# An antibody Fv against a hemerythrin-like protein

The target is a hemerythrin-like domain-containing protein from Sphingomonadaceae. The site is a helical surface that mixes hydrophobic, polar and charged side chains.

Target sequence: MNVDALRRQHQDIRVIARSLGEAVSDNSQPRGVGALRWRLARALMEHLALEDGILYPTMQRLPEERHRATALRLQAEIGSTAQTFTTYMTQWTDDRIAREWPVFCTETRALLDALARRIEQEERILYPIADTAARGTPAARAG

Starting Fv: VH: QITLKESGPTLVKPTQTLTLTCTFSGFSLRIKGNVVSWIRQPPGKALEWLALIFGNGFTFNNPSLKSRLTVTKDTSKNQVVLTMTNMDPVDTATYYCARLSLSYGFDYWGQGTLVTVSS VL: DIQMTQSPSSLSTSVGDRVTITCRASQGIDSWLAWYQQKPGKAPKLLIYEASSLHSGVASRFSGSGSGTDFTFTISSLQPEDVATYFCQQLWALPFTFGQGTKLEIK

A model of the two together, with the target as the first chain:
Amino acid sequence: MNVDALRRQHQDIRVIARSLGEAVSDNSQPRGVGALRWRLARALMEHLALEDGILYPTMQRLPEERHRATALRLQAEIGSTAQTFTTYMTQWTDDRIAREWPVFCTETRALLDALARRIEQEERILYPIADTAARGTPAARAG
Amino acid sequence: QITLKESGPTLVKPTQTLTLTCTFSGFSLRIKGNVVSWIRQPPGKALEWLALIFGNGFTFNNPSLKSRLTVTKDTSKNQVVLTMTNMDPVDTATYYCARLSLSYGFDYWGQGTLVTVSS
Amino acid sequence: DIQMTQSPSSLSTSVGDRVTITCRASQGIDSWLAWYQQKPGKAPKLLIYEASSLHSGVASRFSGSGSGTDFTFTISSLQPEDVATYFCQQLWALPFTFGQGTKLEIK
Repeated sequence: MNVDALRRQHQDIRVIARSLGEAVSDNSQPRGVGALRWRLARALMEHLALEDGILYPTMQRLPEERHRATALRLQAEIGSTAQTFTTYMTQWTDDRIAREWPVFCTETRALLDALARRIEQEERILYPIADTAARGTPAARAG
Repeated sequence: QITLKESGPTLVKPTQTLTLTCTFSGFSLRIKGNVVSWIRQPPGKALEWLALIFGNGFTFNNPSLKSRLTVTKDTSKNQVVLTMTNMDPVDTATYYCARLSLSYGFDYWGQGTLVTVSS
Repeated sequence: DIQMTQSPSSLSTSVGDRVTITCRASQGIDSWLAWYQQKPGKAPKLLIYEASSLHSGVASRFSGSGSGTDFTFTISSLQPEDVATYFCQQLWALPFTFGQGTKLEIK
């Protein structure tokens, strides 16, 4: 498991999210956002697949219950965020964006804020636990 | 082994709606990051990307075709369906479905089906 | 939309010759570029991904280079089976766009 690769994916996502946030900063000036939405969806789907397929299963094998419980809670929270993102992407077709630009901007900014909070939680809480365990801190087994 | 195959009518009249089905095997849209796309090629011309659908239901359409395109999936049947409204003779092309690898590009293609639009 | 412009549009050369095809993007796409081969009546076949990486099962005489806006595709020694049309395609942004193609023939 390579937590540094997950951190790099977070940086890519932040760059795209910042660009999309700038593109939707003006409710009165519609902009083309298809390229940015594609790049965000691509980067996020690759990231979630790696976390769901490797990171979270590995976290459930950690020796301390408090770490397993933390990982389980954070996994449930990313699951909720992923569902919100899926609904957002499905609801906002190109035609609807053009018709309802101000609503789209408001919902996009809310989504980007939620995504940023999730990324910060993973980096501050989840990744340090996974990184320490993965990098060979001697396992003290009391039995 | 990964395969894809397009099926549907080969001749439609102007203004009619085209419905094409892509049936594939060797991969599944149960995997959220797997992507199937529709691409067309008018005779002697460049390829034009039409639309794509992810396993999780995300869809993206070429904005040049506006609301003419709808892409849906049936995950249990390994099928993706393209619907294209208000067909015109300029839409005469070979229509392909292809798997999109997010890392590699369009790595597996169907054989294509020629759709002719004429009165 | 990102326009992909190929040069030349057609090329006639001899078996064993080195072939060079260029592709220019109308804006930066990093290395998110693929090259395809298409023979008459067939679907495209992916040759090169990420500008320079050889797809599985593709002969080593094919190569690609470049980043940003300017990309090059090379066949080091043309073989009779390489007669085809070659396309570049960007994967940076939707809509995905393809070059108009380079038709390669043997003299």

All structures and outcomes here are computed predictions, with nothing measured at the bench. Binder residues carry H: or L: for the heavy or light chain, target residues have no prefix, and numbering is sequential along each chain.

In the starting model, W38 is surrounded by H:L52, H:F54 and H:F60 of CDR-H2, H:L100 and H:L102 of CDR-H3, and L:L94 and L:F96 of CDR-L3. CDR-H2 also covers A41, M45 and M89, while R42 meets CDR-H3 and the light chain. This Fv is the initial working design, and each candidate is built on and compared with the working design of the moment.

## The surface around W38, M45 and M89

The first candidate combines H:F54V and L:A93N. H:F54 lies against W38 and M45, and L:A93, in CDR-L3, touches A35. The pair is predicted to be damaging and is dropped. The complex cannot be modelled with confidence, so there are no new contacts to read. Valine may be too short to stand in for the ring, or asparagine may fit poorly against A35.

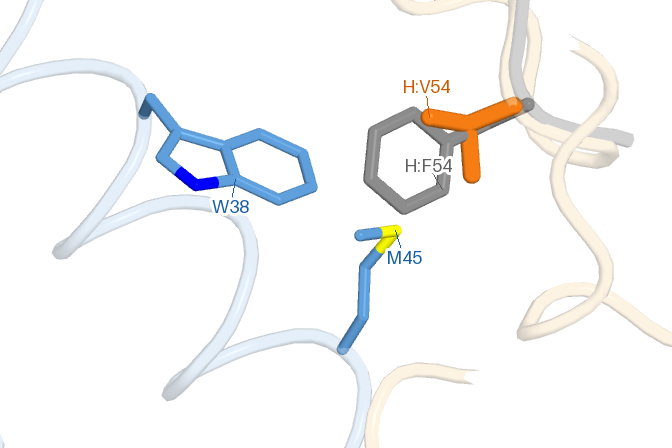
H:F54V beside W38 and M45, with the old side chain gray, the new one orange and target residues blue. Each close-up shows one of several predicted models, with close polar atoms joined by dashes; the description keeps to bonds found in a majority of the models.

In CDR-H1, H:G33A adds a methyl group to a glycine that only grazes M45. This candidate is predicted to bind far more tightly and becomes the working design. The alanine now rests against M45. It probably fills a small hydrophobic gap, and it may also steady the loop, since alanine allows fewer backbone conformations than glycine.

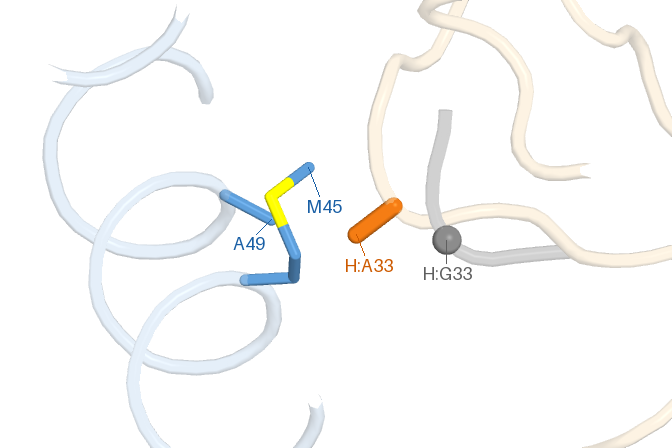
H:G33A with target residues M45 and A49.

H:F58Y puts a hydroxyl on the CDR-H2 ring that contacts A41 and M89. It underperforms in silico, so phenylalanine stays. The tyrosine keeps M89 and reaches T90 but leaves A41. A hydroxyl is costly to bury without a partner, which may push the ring out of its nonpolar seat.

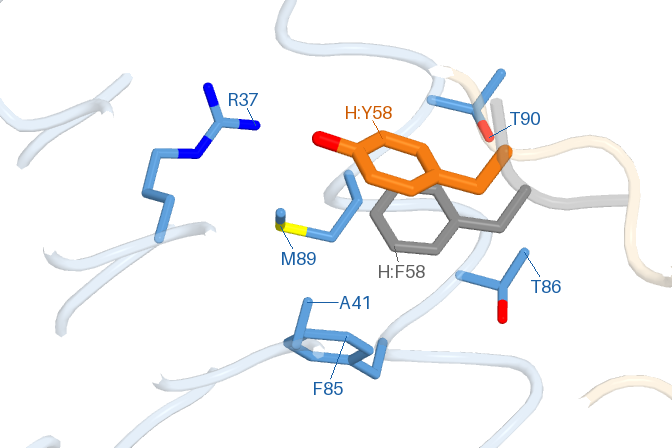
H:F58Y among A41, T86, M89 and T90.

## The loops facing R42, E46 and their neighbours

The next candidate pairs H:N56Y with H:L102E. H:N56, in CDR-H2, touches and hydrogen-bonds to T86, while H:L102 lies across R42, M45 and E46. Together the replacements are predicted to be tolerated, without a gain, and neither is kept. The tyrosine turns to M45 and A82, and the glutamate only skims R42 and E46.

The surroundings also shift. R42 gains contacts with H:L100 and H:Y104 and a backbone hydrogen bond with H:S101, but loses L:W32. H:A33 leaves M45, and H:S103 loses its hydrogen bond to E46. These gains and losses may cancel, and the effect of each replacement alone is unknown.

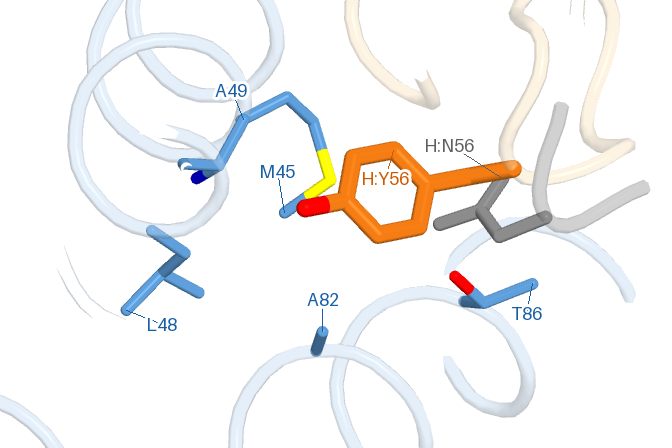
H:N56Y with M45, A82 and T86.

H:L102W places an indole where leucine meets R42, M45 and E46. Much weaker binding is predicted, and leucine is retained. No reliable placement of the Fv emerges, so contacts cannot explain the loss. A reasonable guess is that the rigid double ring is too large to lie against this helix.

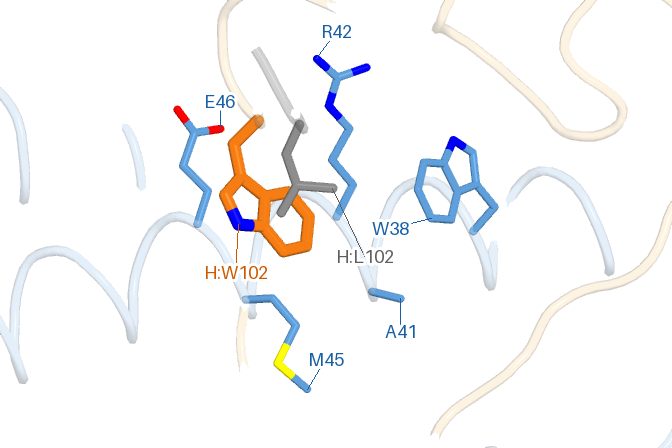
H:L102W near W38, R42, M45 and E46.

H:S103R and L:L94P come together, one in each third CDR. The serine hydrogen-bonds to E46, and the leucine touches W38. This candidate outperforms the working design by a wide margin in silico, and both replacements are carried forward.

Proline keeps the W38 contact, arginine gives up the hydrogen bond and only brushes R42 and E46, and H:F60 gains a contact with R37. Proline may stiffen CDR-L3 in a useful shape, and arginine may be drawn to the negative charge of E46. The modest contact changes do not account for so large a gain or show which replacement supplies it.

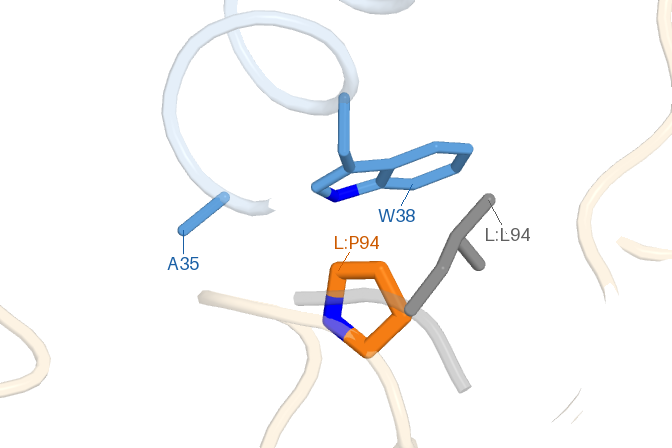
L:L94P beside A35 and W38.

## The light chain at R42 and W38

In CDR-L1, L:W32D swaps a tryptophan lying against R42 for a small acid. Predicted binding is essentially unchanged, and the working design keeps tryptophan. The aspartate forms a salt bridge with R42. Arginine pairs well with either an aromatic face or a carboxylate, so one interaction plausibly substitutes for the other.

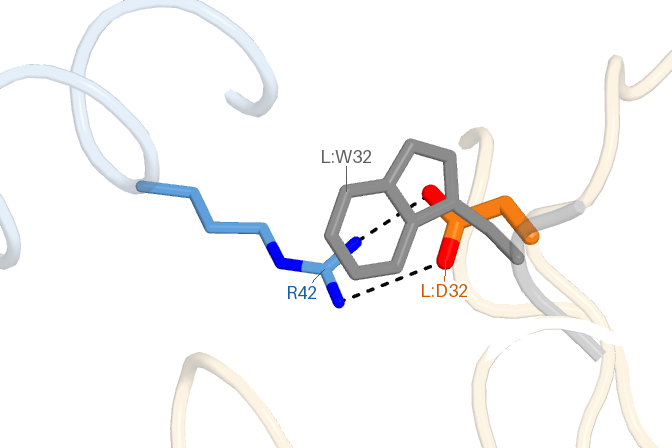
L:W32D next to R42.

L:F96L removes one of the aromatic rings touching W38. In silico the candidate draws level with the working design, and it is not adopted. Leucine still reaches W38, suggesting that this position can supply its hydrophobic contact without a ring.

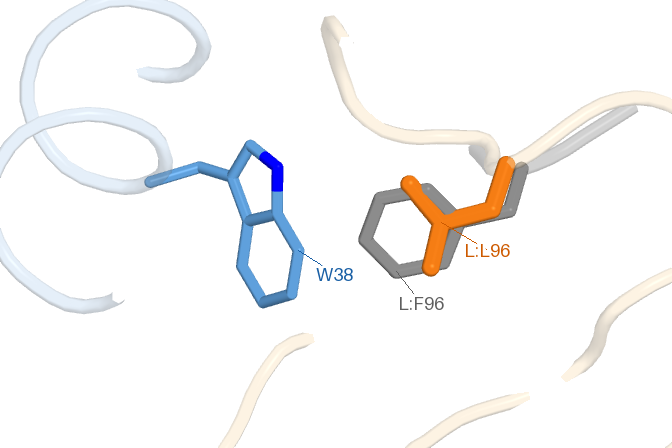
L:F96L next to W38.

## The heavy chain around M45 and T86

H:L102Y replaces the leucine that contacts R42, M45 and E46 and now also makes a backbone hydrogen bond with R42. The replacement is predicted to be severely damaging and is discarded. Tyrosine preserves everything except the M45 contact. That loss alone is a poor explanation, because the tolerated candidate with glutamate here also lacks it. Taken with tryptophan, the result suggests that bulky aromatics fit badly.

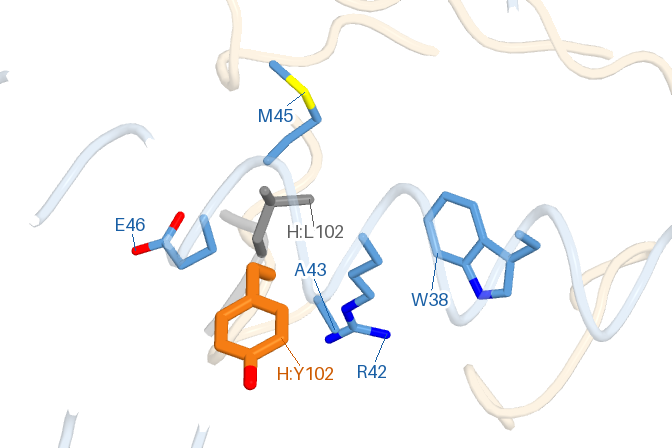
H:L102Y with W38, R42, M45 and E46.

Back in CDR-H2, H:F54Y adds a hydroxyl to the ring spanning W38 and M45. The candidate underperforms heavily in silico and is set aside. Tyrosine touches the same residues, but H:F60 loses A41. The hydroxyl may lack room or a polar partner and so disturb the loop, although the visible change is small for such a penalty.

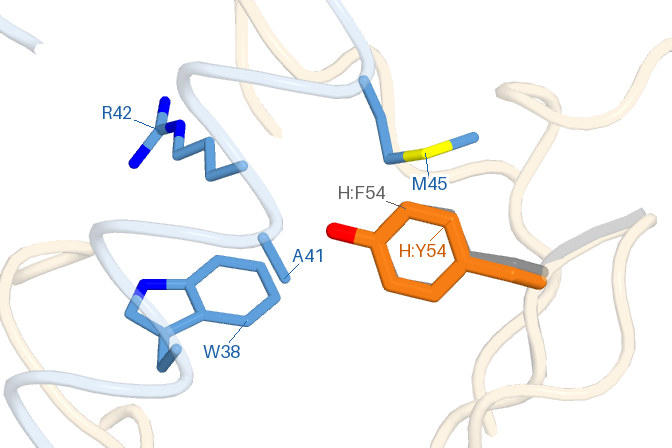
H:F54Y among W38, A41, R42 and M45.

H:N56A trims the asparagine that leans on T86 and hydrogen-bonds to it. The replacement is predicted to be advantageous and joins the working design. Alanine stays in contact with T86 without the bond. Perhaps that bond does not repay the cost of stripping water from the amide, which would also fit its loss in the tolerated candidate containing H:N56Y.

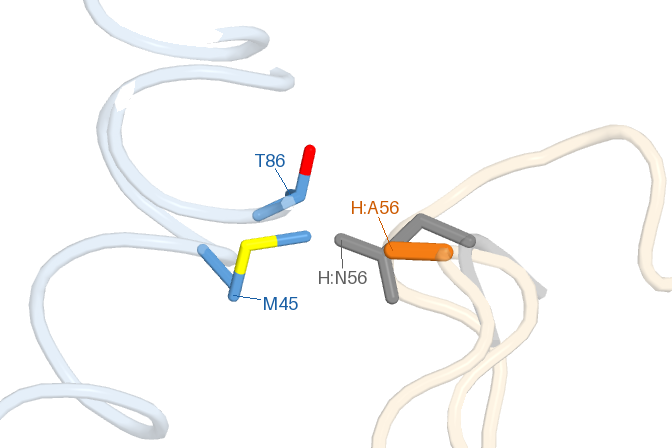
H:N56A with M45 and T86.

## Where the chains meet over W38 and R42

Another candidate combines L:W32Y with L:P94L, which restores the starting leucine. In the working design, L:W32 touches R39 and R42, and L:P94 touches W38. This Fv is predicted to bind more weakly, so neither replacement is kept.

Tyrosine holds R42 but not R39, and leucine still meets W38. The backbone hydrogen bond of L:L91 moves from W38 to R42, H:L102 loses its own to R42, and L:A93 leaves A35. These shifts are consistent with proline shaping CDR-L3, but the tyrosine could also be responsible.

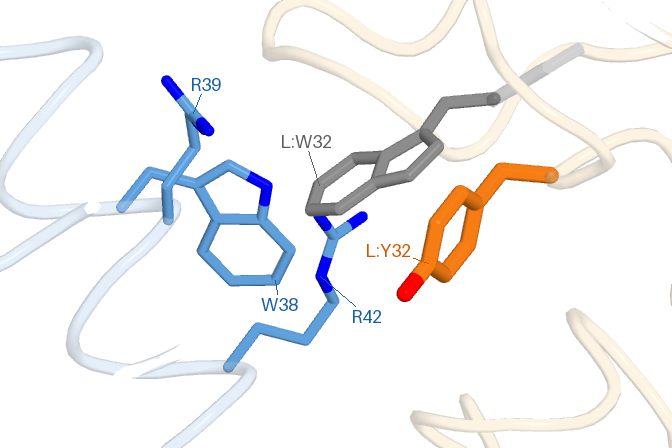
L:W32Y with W38, R39 and R42.

In CDR-H3, H:L100F enlarges a leucine that sits against W38. The prediction hardly moves, and leucine stays. Phenylalanine keeps the same partner, so there seems to be room for a ring here but little to gain from one.

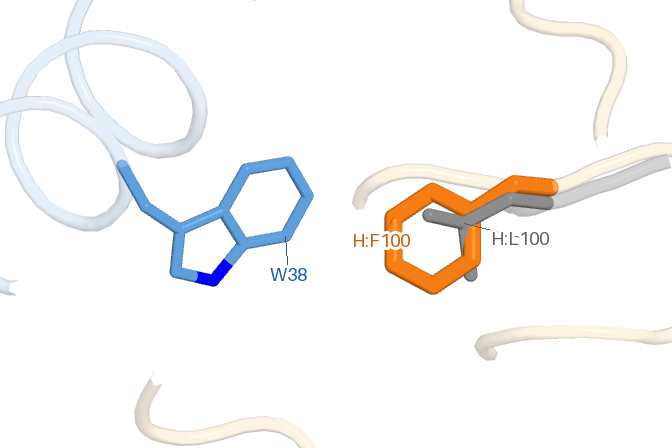
H:L100F beside W38.

L:W32D is then made in the working design that carries H:A56, where the tryptophan contacts both R39 and R42. The replacement is again predicted to be tolerated and is not carried forward. Aspartate forms the salt bridge to R42, and L:L91 gains a backbone hydrogen bond with the same arginine. These polar interactions may offset the lost aromatic surface.

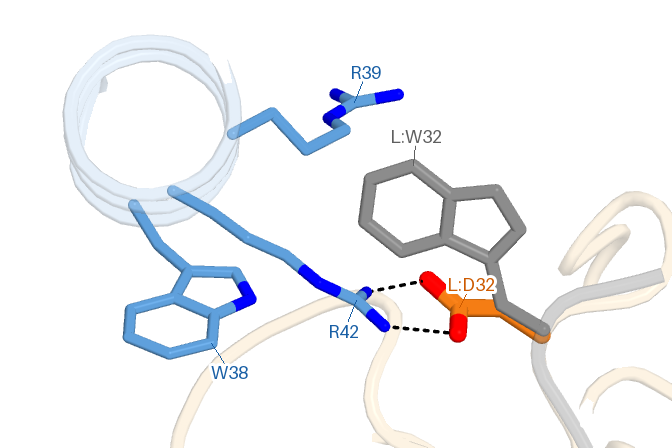
L:W32D with W38, R39 and R42.

## The interface as a whole

The best design overall carries H:G33A, H:N56A, H:S103R and L:L94P. It is predicted to bind far more tightly than the start, and its interface is modelled with confidence.

Final Fv: VH: QITLKESGPTLVKPTQTLTLTCTFSGFSLRIKANVVSWIRQPPGKALEWLALIFGAGFTFNNPSLKSRLTVTKDTSKNQVVLTMTNMDPVDTATYYCARLSLRYGFDYWGQGTLVTVSS VL: DIQMTQSPSSLSTSVGDRVTITCRASQGIDSWLAWYQQKPGKAPKLLIYEASSLHSGVASRFSGSGSGTDFTFTISSLQPEDVATYFCQQLWAPPFTFGQGTKLEIK

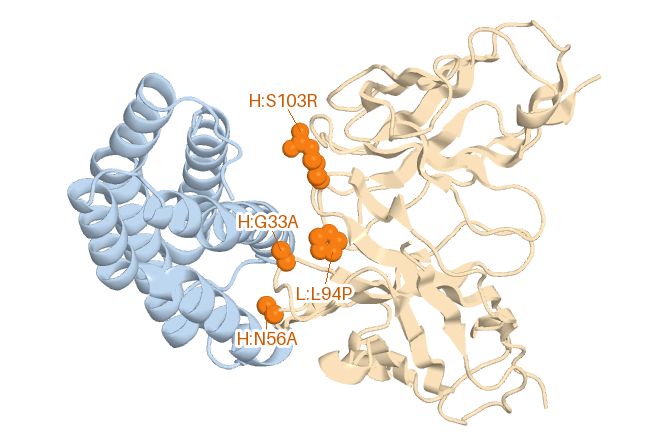
The final complex, with the target pale blue, the binder pale orange and side chains that differ from the start as orange spheres.

For this target, the predictions favor a hydrophobic enclosure for W38, built from H:L52, H:F54, H:F60, H:L100, L:P94 and L:F96, with CDR-H2 extending over A41, M45 and M89. They prefer phenylalanine at H:54 and H:58, and alanine at H:33 against M45 and at H:56 against T86. Leucine suits H:102, beside R42 and E46. Proline at L:94 and arginine at H:103 are favored as a pair, with neither tested alone.

There is latitude at H:100 and L:96, where leucine and phenylalanine fare alike in silico, and at L:32, where tryptophan or aspartate can partner R42. The predictions argue against large aromatics at H:102 and against adding hydroxyls to the rings at H:54 and H:58.